# Reading a minibinder interface on a DZIP3-like HEPN domain

A tyrosine stands out on one helix of the target, a bacterial DZIP3-like HEPN domain-containing protein. Its ring offers a surface to pack against, its hydroxyl can form hydrogen bonds, and lysines and an arginine lie nearby. The binder facing it has 65 residues arranged in two helices.

Target sequence: MTNKTLLDRLSRLGMPLLNTQEGFDVNQTLVDVMKSRDPRLWEGFPVVLLNAAKDSNFNYDRVSGNLASSEKKKLHSLLLLSLALYGHYHLSAPWMKRFKTGFSDDEKTVLKRLRNSLVHNAPVEVDHDRFDAERFKKTFELYFEKEAESTRQKKDKYEELSLEYSLSQVFSPKQKELLKKKFEGMPLTKTEREYYSRTVKKKVVALANAELHRMAQQLAQR

Starting binder sequence: SSNMTKKEKKRMGLKWAVEQIMALDVQIEKLMDKIENGEPIDYDKLESLFAQDDIYTQQIEELLS

A model of the two together, with the target as the first chain:
Amino acid sequence: MTNKTLLDRLSRLGMPLLNTQEGFDVNQTLVDVMKSRDPRLWEGFPVVLLNAAKDSNFNYDRVSGNLASSEKKKLHSLLLLSLALYGHYHLSAPWMKRFKTGFSDDEKTVLKRLRNSLVHNAPVEVDHDRFDAERFKKTFELYFEKEAESTRQKKDKYEELSLEYSLSQVFSPKQKELLKKKFEGMPLTKTEREYYSRTVKKKVVALANAELHRMAQQLAQR
Amino acid sequence: SSNMTKKEKKRMGLKWAVEQIMALDVQIEKLMDKIENGEPIDYDKLESLFAQDDIYTQQIEELLS
């Protein structure tokens, strides 16, 4: 498989790993990126991994198992760099924590060094290949900006509205209905009570705690 | 240095977490609807979805603090 063909597939589908019902094998795509030996595709690896991990068929051990020993070392280095990059942008997910929990002291030290390299735009070394931290960050940031390109044509009203819009989506329409029922004292079915307690209530508590924490930080700084 | 400030990076993480919650909540709602209708469901999947939703909720709390 040529490096250009794989890049075209990823580009043409505009984050195809977000929609895997079309017969894409996310594990094979990750294998193909590793085997391409194209540094520009490796700069995109954190994006591909992030989206591949959303797929229920994602299996890191299967990806690793289809690689030669040298390729496994590079995959591991890119995994560490990807996790450092996600932390740099405050992205967190359960699968990320599972990897980090299993890391040795040496791997934790490398992760910390990579985080620092990203902060200071210091050179990033991955299995004898050197990457420009700034290019790695720009590639990752560009991916997120592509998702907003159509809405950015109306940029002047996008600023505060984008943040407000995101926060308005924390509760789904059904969850807003449950919240209203709970607030007004209306009865909930057994299923509705479970739904409320498992998500809606936790979201309400989280937002309240965040506000209290901001207030406490402001008072402590006086 | 990158094109993003600390505030912009937090905003990026916030939007990410909300997008994950939106996708998870669609799946959760489908399973909860099946339960309400008396249909069988994969309870292990439902528990996994709730646990993931909670992690992103905690991420939102951190980023808003």

The tyrosine is target Y195. All structures and outcomes here come from computational prediction, and none is measured. Each candidate makes one or more substitutions in the running best, initially the starting binder, and replaces it only by ranking better.

## The Y195 helix and the Y89 patch

The first candidate is I28N. Binder I28, on helix 1, rests against target Y195. The candidate ranks far worse and cannot be placed reliably on the target. Asparagine is shorter and more polar than isoleucine, so it probably covers the ring poorly.

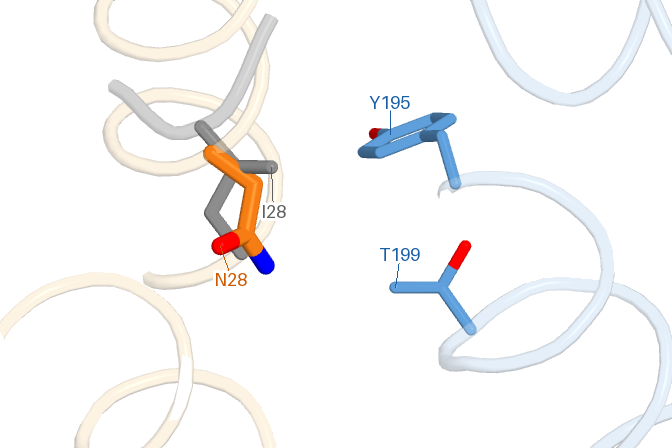
Binder substitution I28N beside target Y195 and T199, with the old side chain gray, the new one orange and target residues blue. These views use one predicted model apiece and draw its polar contacts as dashes; the discussion ignores those that don't recur across predictions.

Next comes M12W/Y56D. M12 on binder helix 1 nestles among the target aromatics Y89, F140 and F144, while Y56 on helix 2 covers target A93 and P94. This pair ranks far worse, leaving the binding geometry uncertain. Tryptophan may crowd the aromatic patch, or aspartate may put a charge against a nonpolar surface; the effects cannot be separated.

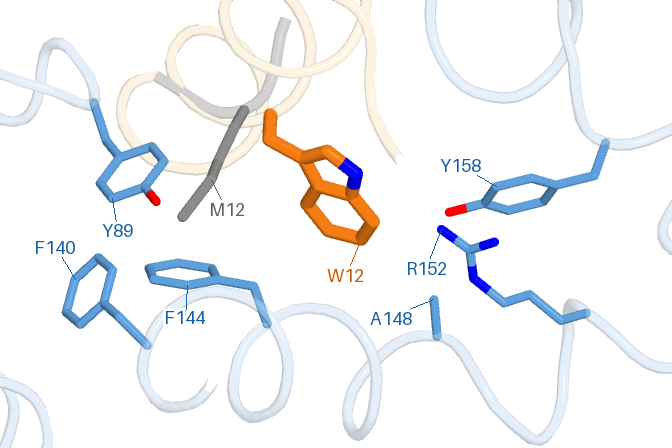
M12W laid onto the earlier design's pose, near target Y89, F140 and F144.

F50Y adds a hydroxyl to a helix 2 ring that lies against target R198 and T199. It ranks better and becomes the running best. Y50 keeps those neighbours and also reaches target E194 and Y195. Elsewhere, binder E29 gains hydrogen bonds to target S172 and Y195, although binder W16 loses touch with target F144 and binder E36 loses its hydrogen bond to target T191. The gain plausibly comes from a closer fit around Y195.

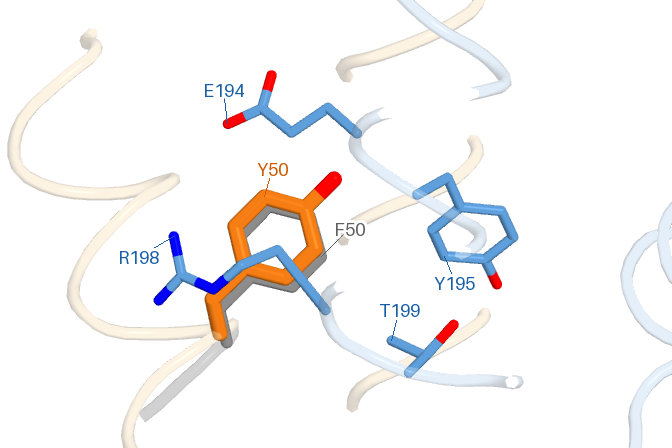
F50Y with target E194, Y195, R198 and T199.

E29R/Q59R puts an arginine on each binder helix. E29 hydrogen-bonds to target S172 and Y195 and leans on K174, while Q59 hydrogen-bonds to target S92. The result ranks far worse, with no dependable model of the complex. A long cation beside K174 is a likely liability, though Q59R may contribute too.

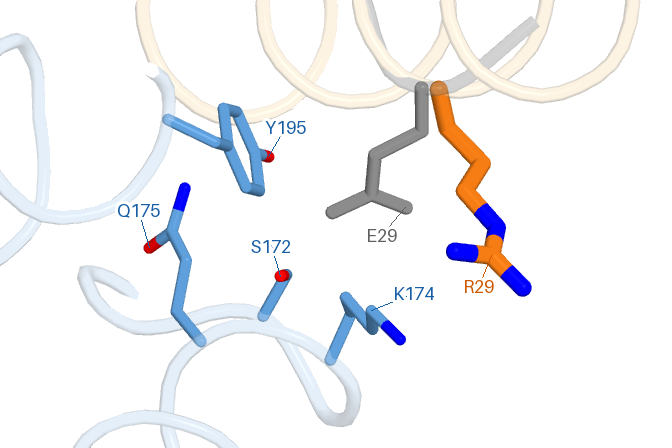
E29R laid onto the earlier design's pose, near target S172, K174, Q175 and Y195.

In M4R/I55E, the methionine belongs to the binder's opening loop and contacts target Y89 and E141; the isoleucine, on helix 2, only grazes target P94 and K97. The ranking hardly moves, so neither substitution is kept. R4 forms a salt bridge with target E141, and E55 with target K97. However, R4 also gives up Y89 and approaches the positive target K155, so gains and costs may cancel.

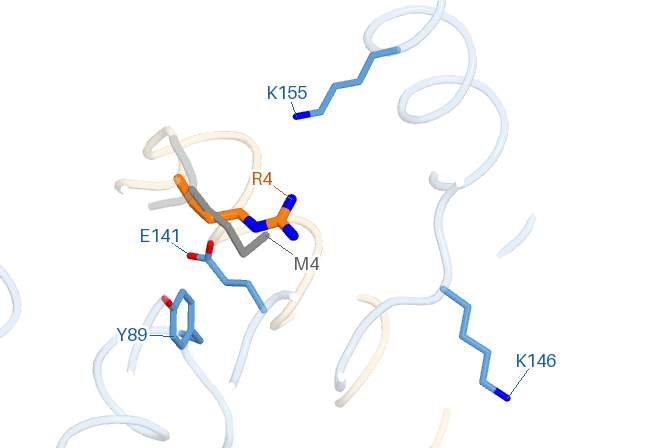
M4R with target Y89, E141, K146 and K155.

## Between Q175, Y195 and K203

I28M exchanges the branched binder side chain on target Y195 for a longer, flexible one. It ranks far worse, and the prediction settles on no clear arrangement. Hydrophobic character alone is evidently insufficient: with its present neighbours, methionine may not fit the space that isoleucine fills.

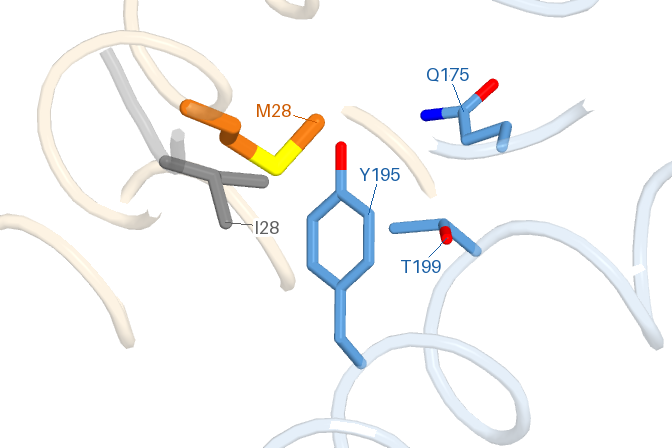
I28M with target Q175, Y195 and T199.

D25Y/T57D alters both binder helices near target K203. D25 forms a salt bridge with that lysine and a hydrogen bond with target Q175, while T57 lies against target K202 and K203. This candidate ranks far worse and gives no trustworthy contacts. An aromatic ring may be too large for the polar site, but T57D clouds the attribution.

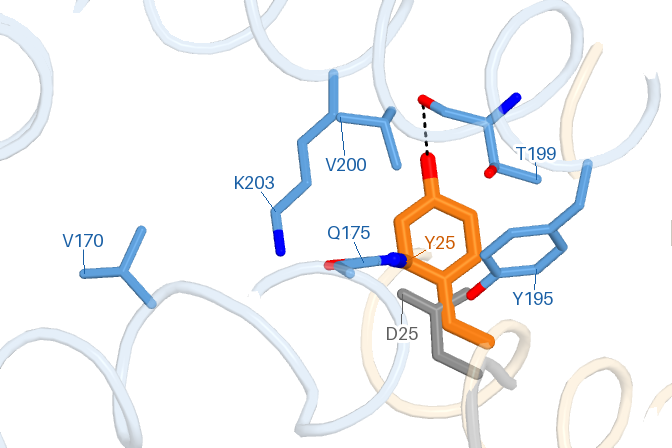
D25Y among target V170, Q175, Y195 and K203.

D25W changes only the aspartate that links target Q175 and K203. A far worse ranking follows, with the binder's placement unresolved. Here position 25 alone is responsible, probably because the indole both removes the polar links and crowds their partners.

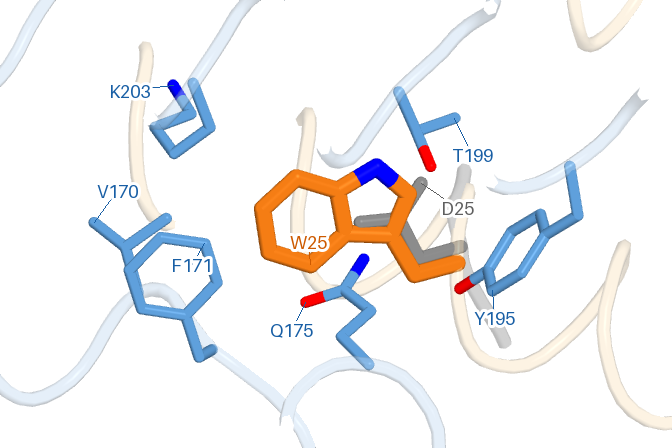
D25W among target V170, F171, Q175 and K203.

## The ends and edges of the interface

L64Q sits at the end of binder helix 2, where leucine touches target L167 and A210 and its backbone hydrogen-bonds to target R214. The candidate ranks worse. Of those partners, Q64 retains only A210; elsewhere, binder I21 leaves target K203 and binder W16 regains target F144. A polar amide seems a poor match for the nonpolar patch at L167.

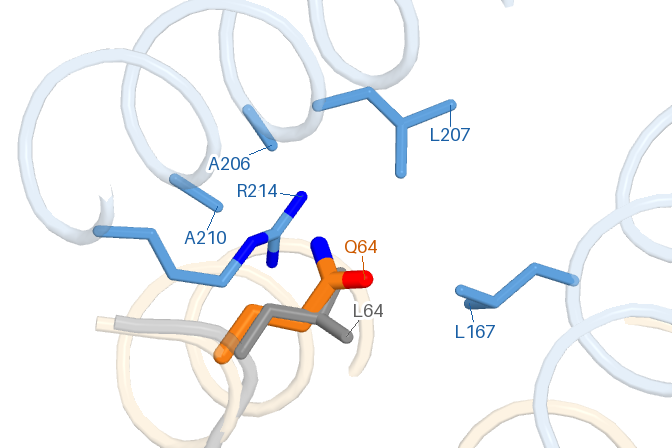
L64Q with target L167, A210 and R214.

M32F places a ring on helix 1 where methionine lies across target T191 and Y195. It ranks far worse, and no convincing complex emerges. Methionine can bend to follow a surface, whereas the broad, rigid phenyl group may collide with it.

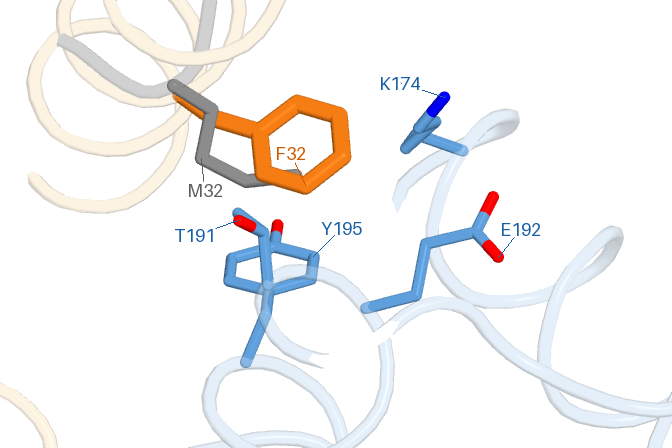
M32F with target K174, T191, E192 and Y195.

E47V replaces the helix 2 glutamate that forms a salt bridge with target R198. The valine version ranks far worse, with its position on the target in doubt. Losing the charge pair is the simplest explanation, and valine's low helix propensity may add to the cost.

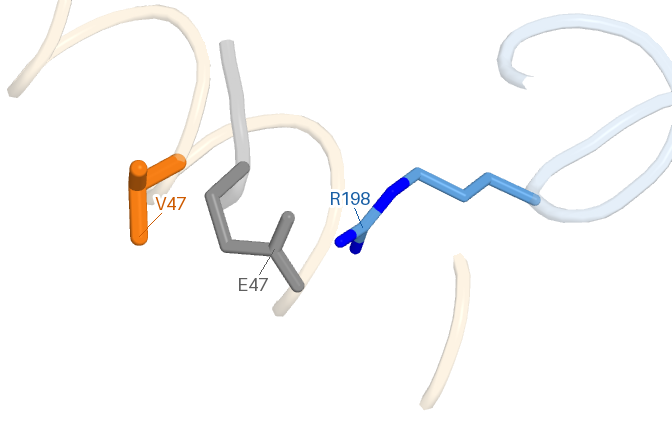
E47V opposite target R198.

S2H/L14Y combines a loop substitution with one on helix 1. Binder S2 just brushes target E134 and K137, whereas L14 sits against target L163 and L167. Together they rank far worse, and the model is too uncertain to read. A bulky tyrosine disrupting the leucine packing is the likelier cause, although neither substitution is tested alone.

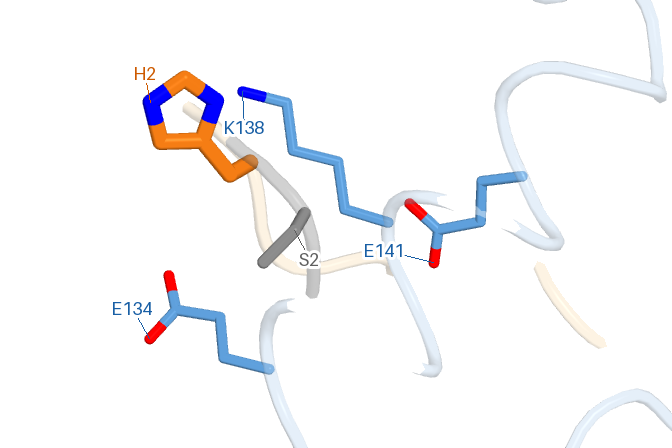
S2H laid onto the earlier design's pose, near target E134, K138 and E141.

N3K changes a binder loop residue in glancing contact with target E134, K137 and E141. It ranks about level with the running best, which still carries only F50Y. K3 merely skims E141, suggesting that this position is too loosely engaged for a new charge to matter.

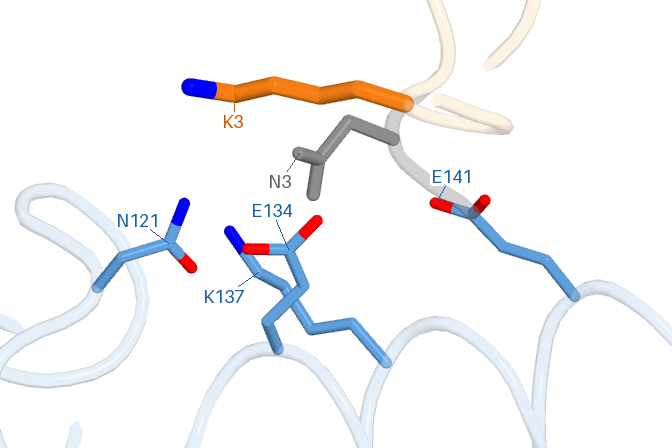
N3K with target N121, E134, K137 and E141.

## Around S172 and K174

D25N/I28M changes residues about a turn apart on binder helix 1. D25 pairs with target Q175 and K203, and I28 contacts target Y195. The combination ranks better, and both substitutions are carried forward.

N25 hydrogen-bonds to Q175 and K203, adds a hydrogen bond to the backbone of target V170, and touches target S172. M28 spans target Y195 and T199. Nearby, binder I21 shifts from K203 to V170, and binder E29 gains a hydrogen bond to the backbone of target K174.

Since I28M alone ranks far worse, the effect of methionine depends on position 25. Unlike aspartate, asparagine can donate a hydrogen bond to a backbone carbonyl, which may seat the helix so that methionine fits. D25N is not tested alone, so whether M28 helps or is simply tolerated remains open.

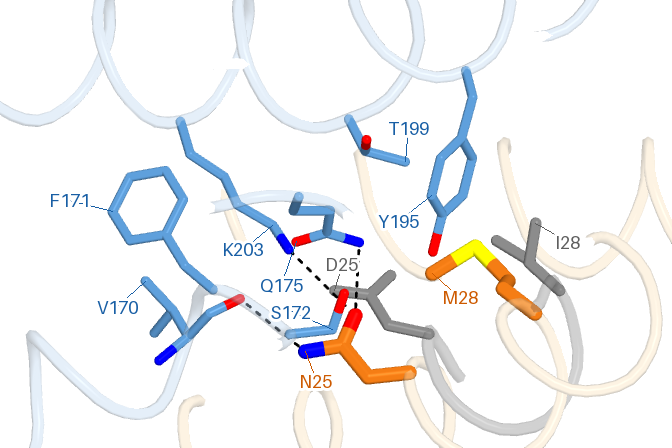
D25N/I28M with target V170, S172, Q175, Y195, T199 and K203.

E36M removes a helix 1 charge that forms a salt bridge with target K174 but also lies near the negative target E192. The ranking is essentially unchanged, and E36 stays. M36 rests against K174, while the distant binder S65 loses a hydrogen bond to target H213. Removing an attraction and a repulsion together may leave little net effect.

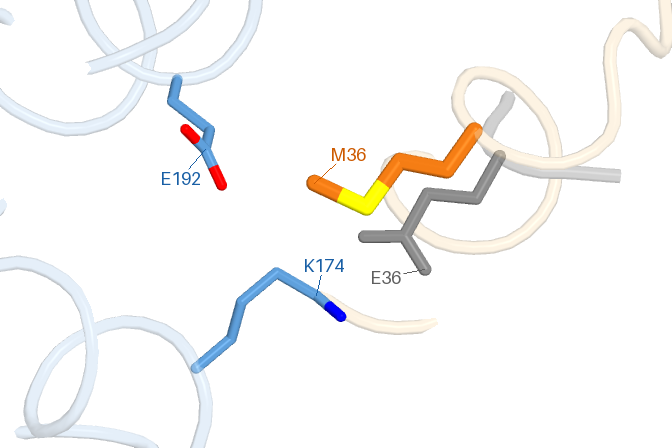
E36M with target K174 and E192.

E29D shortens a helix 1 side chain that hydrogen-bonds to target S172, Y195 and the backbone of K174. This candidate ranks better and takes over as the running best. D29 preserves those bonds, and binder D33 gains a salt bridge with K174, though some packing on target H88 and S92 is lost. The shorter carboxylate probably holds the same network with less flexibility to give up.

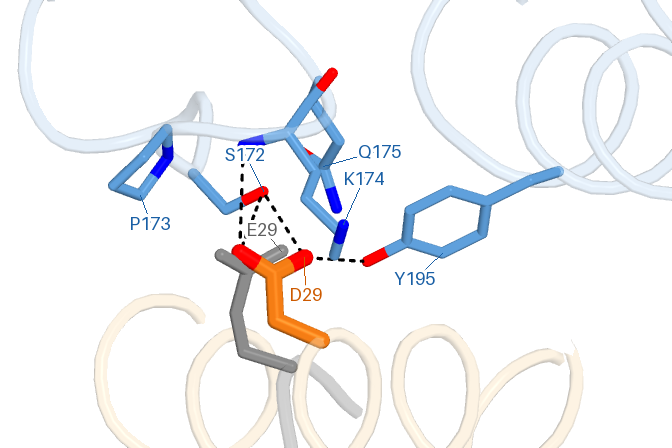
E29D with target S172, P173, K174, Q175 and Y195.

D29W puts an indole in place of that aspartate, amid target S172, K174 and Y195. It ranks far worse. W29 still lies against K174 and Y195, but the hydrogen bonds vanish. Despite some new packing elsewhere, binder M28 loses Y195, and binder M32 and D33 lose their packing on K174. Bulk apparently cannot replace the polar network and may displace its neighbours.

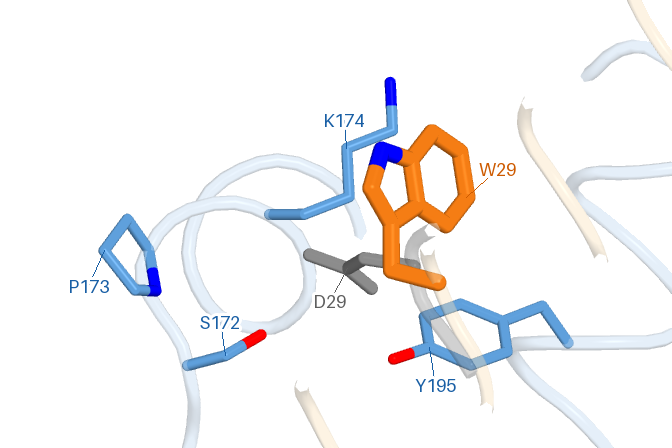
D29W with target S172, P173, K174 and Y195.

## The L167 and A210 patch

L64A trims the helix 2 leucine that contacts target L167 and A210. The two versions rank about equally, so leucine is retained. A64 still touches L167, its backbone hydrogen-bonds to target R214, and binder T57 picks up target K202. Read alongside L64Q, this suggests that nonpolar character matters more than size here.

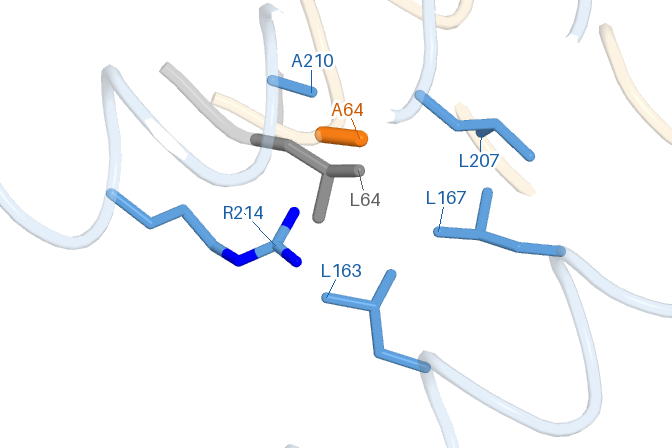
L64A with target L163, L167, A210 and R214.

## The interface as a whole

The best design overall carries D25N/I28M/E29D/F50Y. It ranks far better than the starting binder, and its interface is predicted with confidence.

Final binder sequence: SSNMTKKEKKRMGLKWAVEQIMALNVQMDKLMDKIENGEPIDYDKLESLYAQDDIYTQQIEELLS

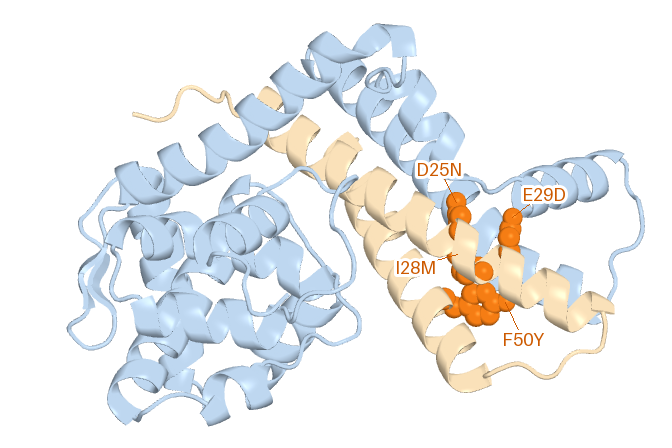
The whole final complex, with the target pale blue, the binder pale orange and the side chains that differ from the start as orange spheres.

The predictions favor a binder that closely surrounds target Y195 and hydrogen-bonds to the target stretch from V170 to Q175. On binder helix 1, that means compact polar side chains, with asparagine at 25 and aspartate at 29. Position 28 suits a nonpolar residue, with methionine favored only alongside N25, and position 32 suits flexible methionine. On helix 2, the preferred residues are tyrosine at 50 and a glutamate at 47 facing target R198.

Farther along, the models support keeping binder M12, L14 and Y56 on their hydrophobic patches, although that evidence comes from paired substitutions. Position 64 accepts leucine or alanine, and positions 3, 4, 36 and 55 tolerate the changes tried. The predictions disfavor large aromatics at 25, 29 and 32, polar amides at 28 and 64, and trading the acid at 47 for valine.